# Substitutions in a minibinder against UPF0235 protein SPV1_00607

The target was UPF0235 protein SPV1_00607 from Zetaproteobacteria.

Target sequence: MSIDDALIEGKDGLYVNIHAQPGARKPALRGMHGDALKIAVAEAAQDGKANEAIVRFIADALNLSRADVDVASGHTSRRKRLFLHGDGSELRARLLLWMDG

Starting minibinder sequence: SIEERFRAVLEILRGLLRFYLRQVKKKYKKFRRALRKFLRMVRKGKSYSKLIKQAKKARKAGRKSDNKWVKRMLKRIYRMLKRNKARFDAELQ

This is the structural model for those sequences.
Amino acid sequence: MSIDDALIEGKDGLYVNIHAQPGARKPALRGMHGDALKIAVAEAAQDGKANEAIVRFIADALNLSRADVDVASGHTSRRKRLFLHGDGSELRARLLLWMDG
Amino acid sequence: SIEERFRAVLEILRGLLRFYLRQVKKKYKKFRRALRKFLRMVRKGKSYSKLIKQAKKARKAGRKSDNKWVKRMLKRIYRMLKRNKARFDAELQ
Repeated sequence: MSIDDALIEGKDGLYVNIHAQPGARKPALRGMHGDALKIAVAEAAQDGKANEAIVRFIADALNLSRADVDVASGHTSRRKRLFLHGDGSELRARLLLWMDG
Repeated sequence: SIEERFRAVLEILRGLLRFYLRQVKKKYKKFRRALRKFLRMVRKGKSYSKLIKQAKKARKAGRKSDNKWVKRMLKRIYRMLKRNKARFDAELQ
């Protein structure tokens, strides 16, 4: 599965499918889980703190402000969708750079 | 394959450098010139060694720029190029 399976172009941004994996000591990118990015977090998936942790982790990793990253759906689910504000093709390249690291 | 990885690296660079060139203010002439050359070299598929040298030049040219996030991303690009060159060289052994 390629990262493109996790990405949906939106108006003025990019949707990103996330699979939240609870129980980690620190947030971490764990590759792909089907058509989603696997993100490890400490908090349970239904916890609002898990959403906050994922948003902060993604924003920092992609050099975005917190305001540029929204939880679009899946607030209480392991499967979440984020919306990243910005140029979609550039955001995709940031994601690819991050995954290379 | 190492060829596929190189093409993937070039695609990442093309996507990022095109955007950064648009974001760097015109007053930073040396920085913009270095980024344009970097993008041109990426489009021509220049070697890792040449791309790494140009990444260094772009970072130096951008040291005084107020685009701190572009500078941070150029550092990450430089590190990515170094990692992938090491992988490429190892595969050729």

All structures and outcomes described here came from computational prediction, and none was measured in a laboratory.

## Step 1: Phe19Tyr

Phe19, in binder helix 1, lay against target Asp87 and Glu90 and was replaced by tyrosine. The variant was predicted to gain affinity for the target and became the best design so far.

The binder shifted its pose. Tyr19 hydrogen-bonded to target Asn63, including its backbone, and to target Arg94, against which it also rested. Binder Arg22 gained a salt bridge to target Glu90, while binder Gln23 and Trp69 gained hydrogen bonds to target Asn63 and the Ala61 backbone, respectively. In exchange, binder Arg5 and Glu11 lost their salt bridges to target Asp100 and Arg92, and binder Ile12 left target Leu97. The added hydroxyl probably favored a pose in which it had polar partners.

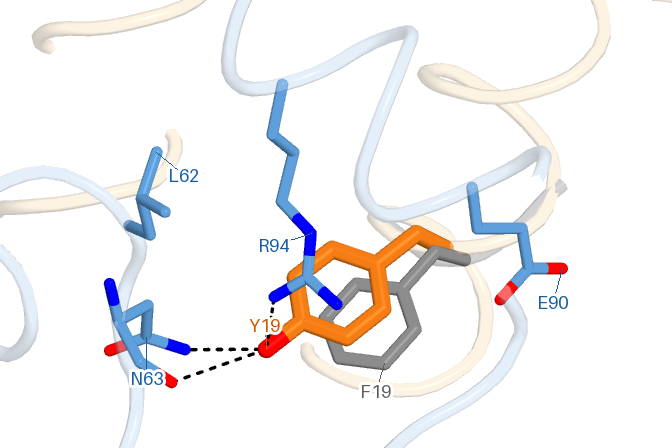
Phe19Tyr, with the old binder laid onto the new pose, showing the old side chain in gray, the new one in orange and target Leu62, Asn63, Glu90 and Arg94 in blue. Dashes in these pictures mark polar contacts in a single prediction; the text counts only contacts that most of the models share.

## Step 2: Met80Leu

Leucine replaced Met80 of binder helix 4, which contacted target Leu97 and Asp100. Against the best design so far, Met80Leu lost heavily on predicted binding and was discarded.

Leu80 only grazed target Asp100. The shorter, branched side chain apparently lacked the reach of methionine, despite being similarly hydrophobic.

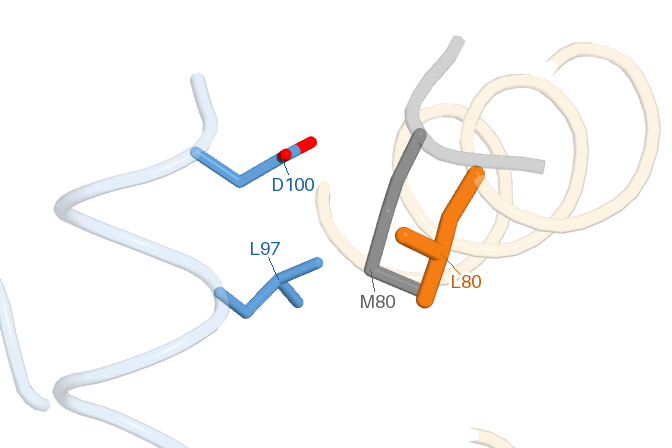
Met80Leu beside target Leu97 and Asp100.

## Step 3: Arg83Tyr

Arg83, in binder helix 4, formed a salt bridge with target Asp100 and a hydrogen bond to its backbone. Its substitution by tyrosine was predicted to be highly detrimental to binding and was not kept.

The variant could not be placed reliably on the target, so its contacts were unknown. Loss of the positive charge facing the aspartate was a plausible cause.

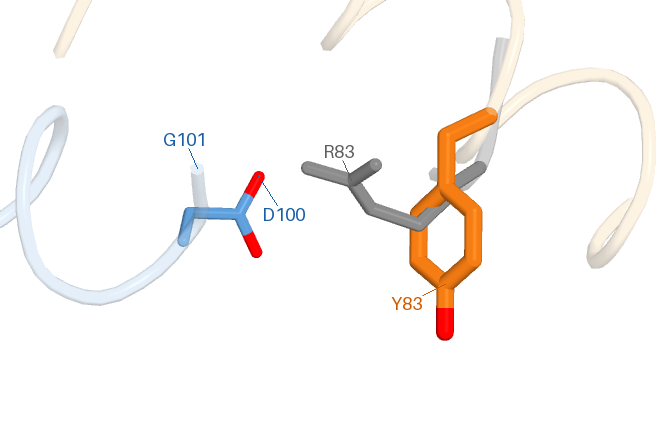
Arg83Tyr with target Asp100 and Gly101.

## Step 4: Leu16Trp, Gln23Thr and Arg83His

This step combined Leu16Trp and Gln23Thr in binder helix 1 with Arg83His. Leu16 had nestled against target Ala93, Arg94 and Leu97, Gln23 had hydrogen-bonded to target Asn63, and Arg83 had paired with target Asp100. The variant was predicted to lose much of its affinity and was dropped.

No dependable pose emerged. Tryptophan may have crowded the interface, threonine may have fallen short of its partner, and the mostly neutral histidine may have failed to replace the salt bridge. These effects could not be separated.

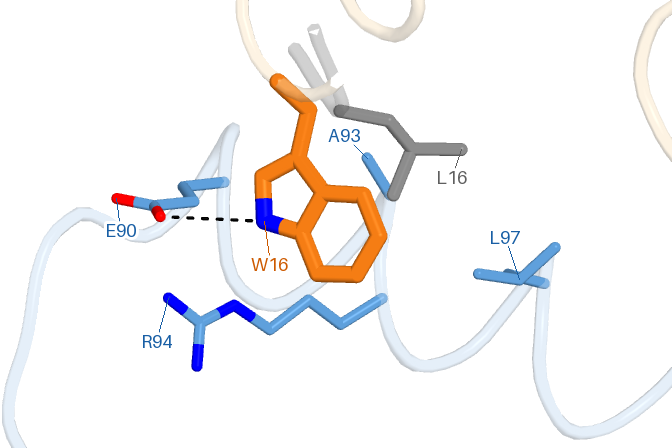
Leu16Trp among target Glu90, Ala93, Arg94 and Leu97.

## Step 5: Arg83Glu

Glutamate replaced binder Arg83, the salt-bridge partner of target Asp100. In computed binding, Arg83Glu fell far behind the best design so far, and arginine stayed.

The binding geometry was again uncertain. Glutamate would be expected to repel the aspartate, but since neutral tyrosine also fared badly, losing the arginine's interactions may have been enough.

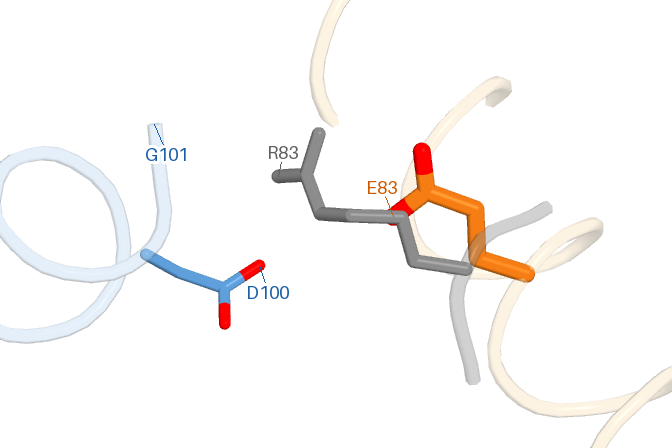
Arg83Glu near target Asp100 and Gly101.

## Step 6: Arg76Ile

Arg76, in binder helix 4, lay along target Leu97, Trp98 and Gly101 and hydrogen-bonded to the Trp98 backbone. Substitution by isoleucine was predicted to harm binding severely and was rejected.

The modelled complex was too uncertain to assign contacts. A short, β-branched hydrocarbon was probably a poor substitute for a long, flexible, positively charged side chain near the end of the target helix.

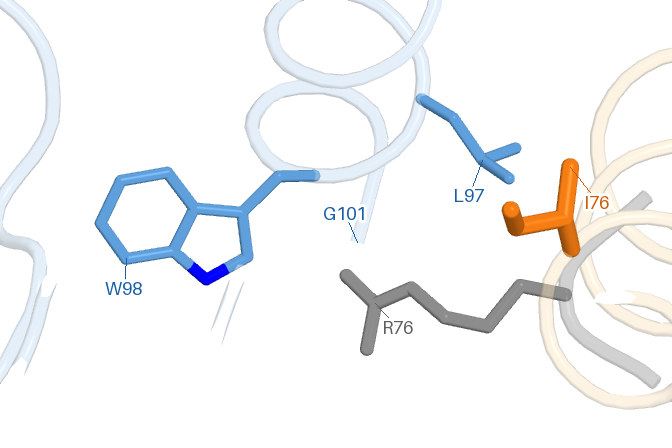
Arg76Ile, with the variant laid onto the earlier design's pose, beside target Leu97, Trp98 and Gly101.

## Step 7: Phe6Lys, Arg18Lys and Tyr19Phe

Binder helix 1 received Phe6Lys, Arg18Lys and the reversion Tyr19Phe. Phe6 had made no consistent target contact, Arg18 had brushed target Glu90, and Tyr19 had hydrogen-bonded to target Asn63 and Arg94. A large loss of affinity was predicted, and none of the substitutions was retained.

The variant had no well-defined position on the target. Removal of the tyrosine hydroxyl was the likeliest cause, given step 1, although the new lysines could have contributed.

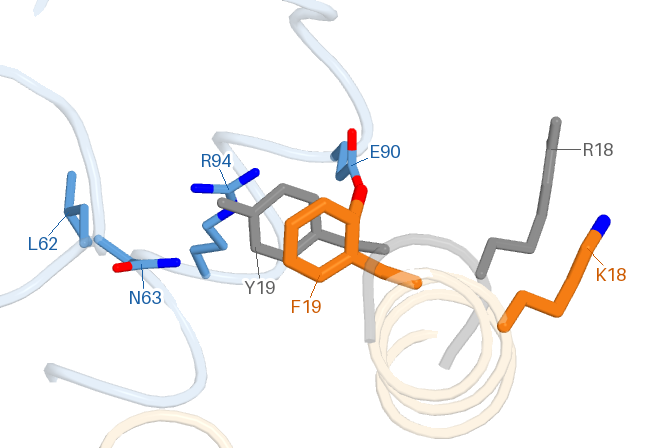
Tyr19Phe and Arg18Lys with target Leu62, Asn63, Glu90 and Arg94.

## Step 8: Ile12Met, Tyr19Ala and Arg72Lys

Ile12Met and Tyr19Ala in binder helix 1 were combined with Arg72Lys in helix 4. Ile12 had touched target Ala93 and Leu96, Tyr19 had linked target Asn63 and Arg94, and Arg72 had lacked a stable partner. The combination lost to the best design so far on predicted binding and was set aside.

Met12 retained only target Ala93, Ala19 made no lasting contact, and Lys72 skimmed target Asp60 and Ala61. Binder Leu13 reached target Leu97, binder Leu16 moved from that residue to target Glu90, and binder Tyr20 hydrogen-bonded to target Arg94. Binder Arg22 and Gln23 lost their polar links. Removing the tyrosine plausibly undid the network formed in step 1, but its effect was not isolated.

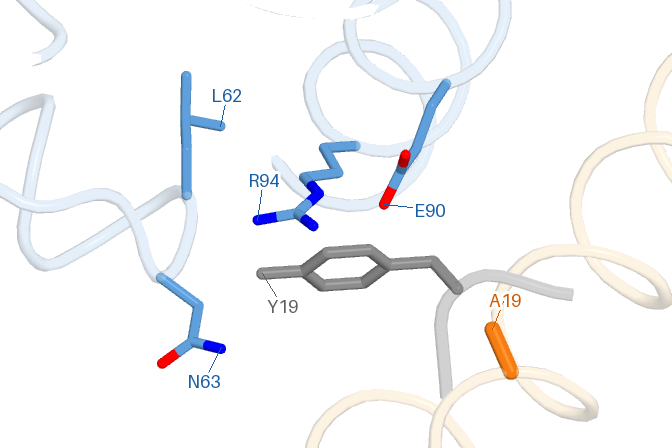
Tyr19Ala facing target Leu62, Asn63, Glu90 and Arg94.

## Step 9: Gln23Asn

Binder Gln23, hydrogen-bonded to target Asn63, was changed to asparagine. The substitution was predicted to be strongly detrimental to binding and was not adopted.

Asn23 made only marginal contact with target Asn63. The amide was preserved, but a side chain shorter by one methylene probably could not span the gap.

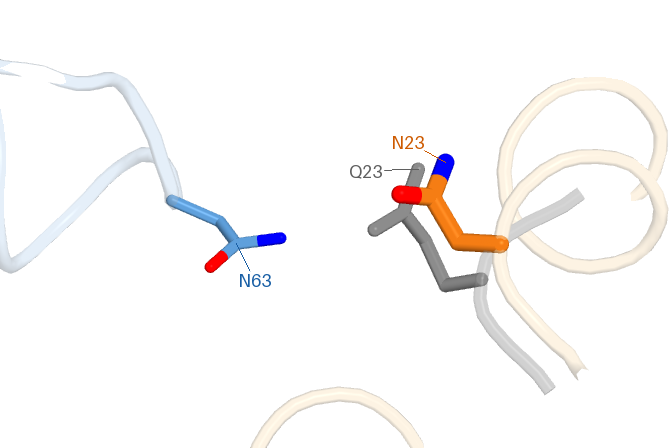
Gln23Asn opposite target Asn63.

## Step 10: Arg43Glu, Met73Asn and Arg76Lys

This step introduced Arg43Glu in binder helix 2 and Met73Asn and Arg76Lys in helix 4. Arg43 had made no persistent target contact, Met73 had touched target Leu97, and Arg76 had engaged target Leu97, Trp98 and Gly101. The variant was predicted to gain affinity, and all three substitutions were carried forward.

Asn73 and Lys76 both rested on target Leu97, while Glu43 remained outside the interface. Binder Trp69 gained packing against target Ala61, and binder Met80 lost its contact with target Leu97. These contacts did not readily explain the gain, and no single substitution could be credited. Unlike isoleucine in step 6, lysine preserved a flexible, positive side chain at position 76, and the arginine's hydrogen bond appeared dispensable.

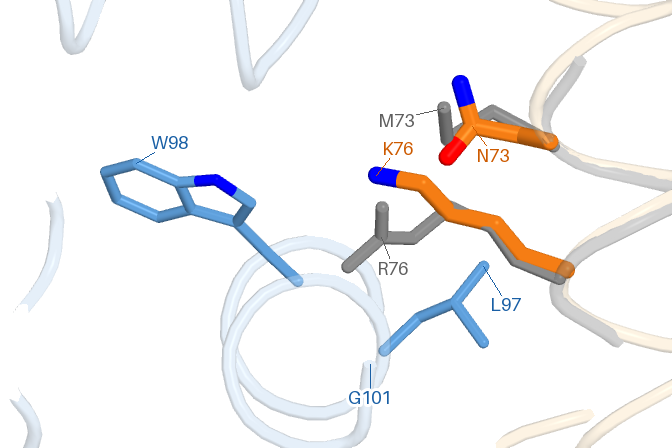
Arg76Lys and Met73Asn with target Leu97, Trp98 and Gly101.

## Step 11: Lys50Glu

Lys50, in binder helix 3, had no regular contact with the target and was replaced by glutamate. Lys50Glu roughly tied with the best design so far on predicted binding and was not kept.

Glu50 likewise stayed clear of the target, which probably explained why the charge reversal mattered little. Binder Ile12 and Met80 regained contact with target Ala93 and Leu97, respectively, without evident benefit.

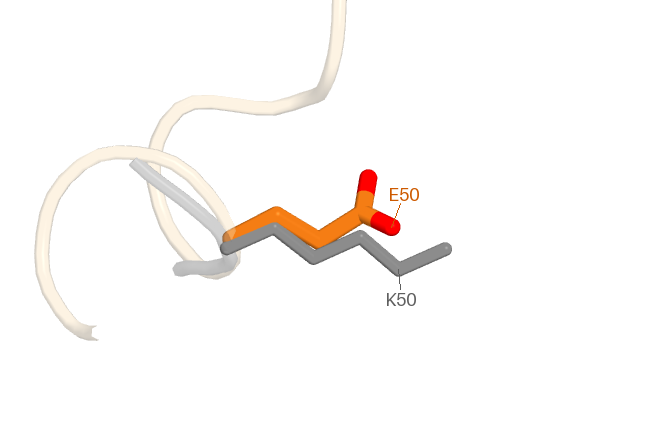
Lys50Glu, with no target residue close enough to be drawn.

## Step 12: Ile12Phe

Phenylalanine replaced binder Ile12, which sat against target Leu96. In this binder, the substitution was predicted to be very damaging to binding, so isoleucine remained.

Phe12 contacted target Ala93, Leu96 and Leu97, so lost packing did not account for the result. The rigid ring may have been too bulky for the helices to fit together well.

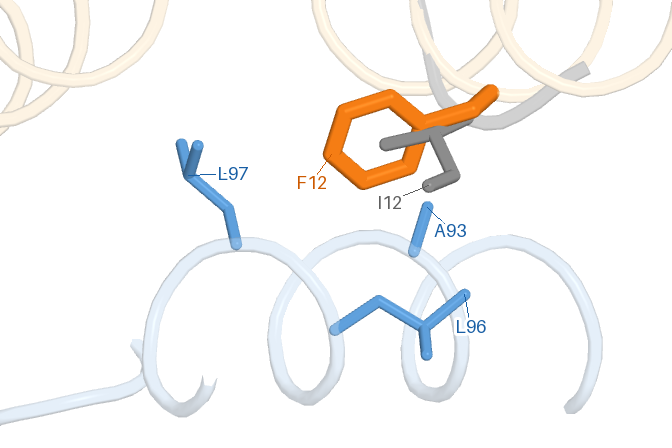
Ile12Phe alongside target Ala93, Leu96 and Leu97.

## Step 13: Trp69Tyr

Trp69, in binder helix 4, hydrogen-bonded to the backbone of target Asp60 and Ala61 and lay against target Ala61, Leu62, Asn63 and Arg94. The Trp69Tyr variant was predicted to lose affinity and was discarded.

Tyr69 touched only target Leu62 and Asn63, without the backbone hydrogen bonds. The indole probably offered a combination of broad surface and well-placed donor that tyrosine could not reproduce.

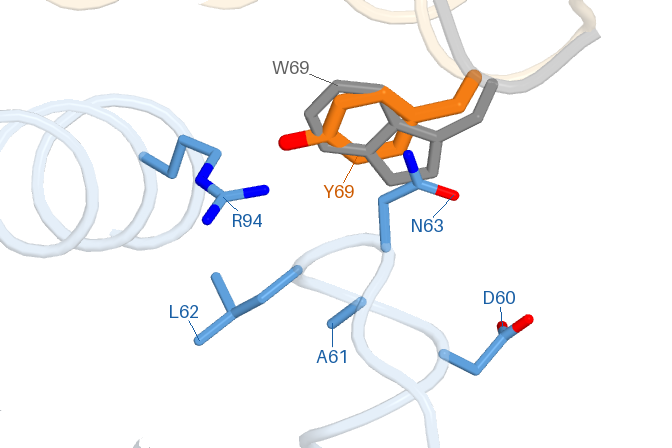
Trp69Tyr with target Asp60, Ala61, Leu62, Asn63 and Arg94.

## Step 14: Met80Asn

Binder Met80, now in contact with target Asp100 alone, was changed to asparagine. Met80Asn trailed the best design so far in predicted binding and was dropped.

Asn80 hydrogen-bonded to target Asp100, binder Lys76 bonded to the backbone of target Leu97, and binder Ile12 reached target Ala93. However, binder Trp69 lost its hydrogen bond to the target Asp60 backbone. Together with step 2, this suggested that methionine's long, flexible chain suited the site better than a shorter one, polar or not.

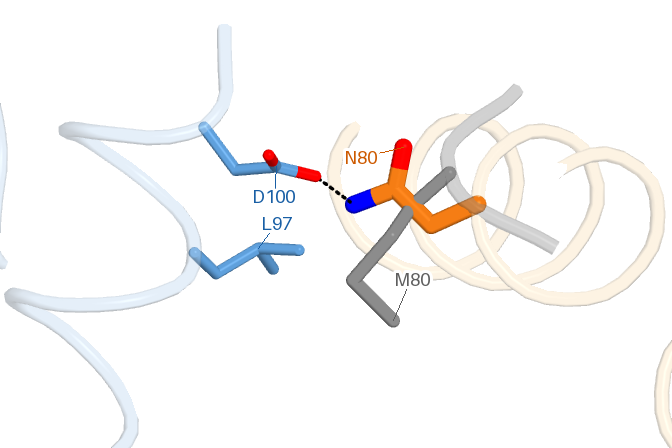
Met80Asn next to target Leu97 and Asp100.

## Step 15: Asn73Phe

Binder Asn73, which rested on target Leu97, was replaced by phenylalanine. The substitution was predicted to impair binding greatly and was rejected.

Phe73 still met target Leu97, but binder Gln23 lost its hydrogen bond to target Asn63, and binder Trp69 lost those to the backbone of target Asp60 and Ala61. Methionine and asparagine had both been accommodated here, so the bulky ring probably pushed nearby groups out of alignment.

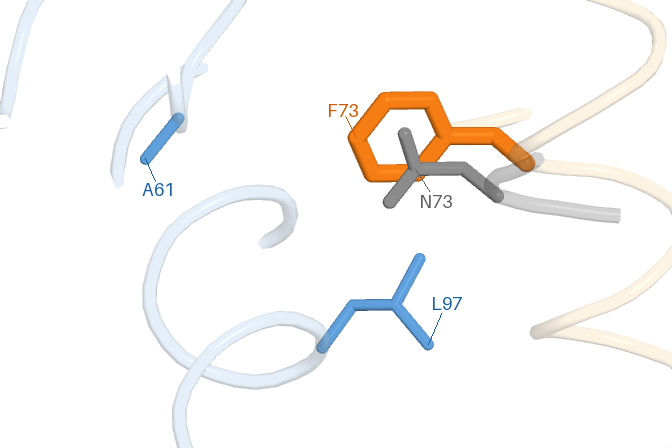
Asn73Phe with target Ala61 and Leu97.

## Step 16: Gly15Leu

Gly15, in binder helix 1, made only glancing contact with target Glu90 and Ala93 and was changed to leucine. The variant was predicted to gain substantially in affinity and was kept.

Leu15 settled against target Ser89 and Ala93. Binder Ile12 and Met80 regained target Ala93 and Leu97, respectively, while binder Trp69 lost its packing against target Ala61. The same regained contacts had brought no benefit in step 11, so the gain probably came from leucine filling the space left by glycine, perhaps aided by its greater helix propensity.

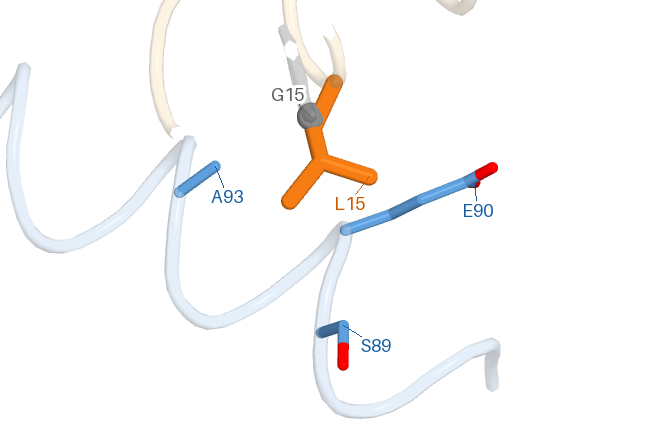
Gly15Leu beside target Ser89, Glu90 and Ala93.

## Final design and target preferences

The best design overall carried Gly15Leu, Phe19Tyr, Arg43Glu, Met73Asn and Arg76Lys. It was predicted to bind far better than the starting design, and its interface was modelled with confidence.

Final sequence: SIEERFRAVLEILRLLLRYYLRQVKKKYKKFRRALRKFLRMVEKGKSYSKLIKQAKKARKAGRKSDNKWVKRNLKKIYRMLKRNKARFDAELQ

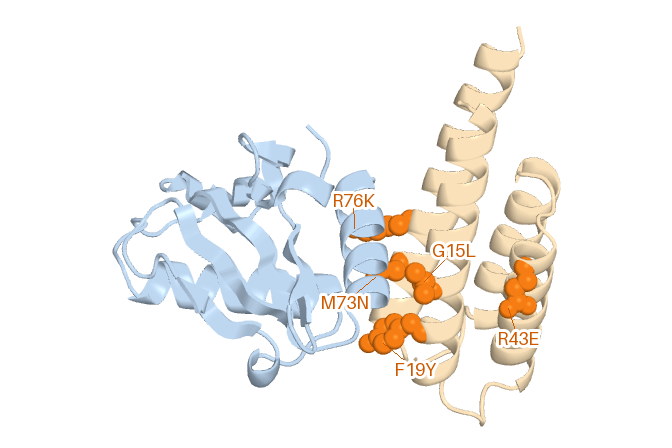
The whole final complex, with the target in pale blue, the binder in pale orange and side chains that differ from the start as orange spheres.

The predictions favored a binder that covered the target helix from Ser89 to Asp100 with aliphatic side chains. Binder Ile12, Leu15 and Leu16 supplied these from helix 1, as did Ile77 and the long Met80 from helix 4. A compact Asn73 and a flexible, positive Lys76 completed the binder's contacts around target Leu97.

Polar contacts appeared to depend on reach and charge. The preferred binder residues were Tyr19 for target Asn63 and Arg94, Gln23 for target Asn63, and Trp69 for the backbone of target Asp60 and Ala61. Binder Arg83 paired with target Asp100, and binder Arg22, which was never varied, paired with target Glu90.

The predictions disfavored phenylalanine at binder positions 12 and 73, shorter side chains at 23 and 80, tyrosine at 69, isoleucine at 76, and every tested replacement of Arg83. Variants that gave up Tyr19 also fared worse. Added bulk improved predicted binding most where an interface glycine had apparently left room for it.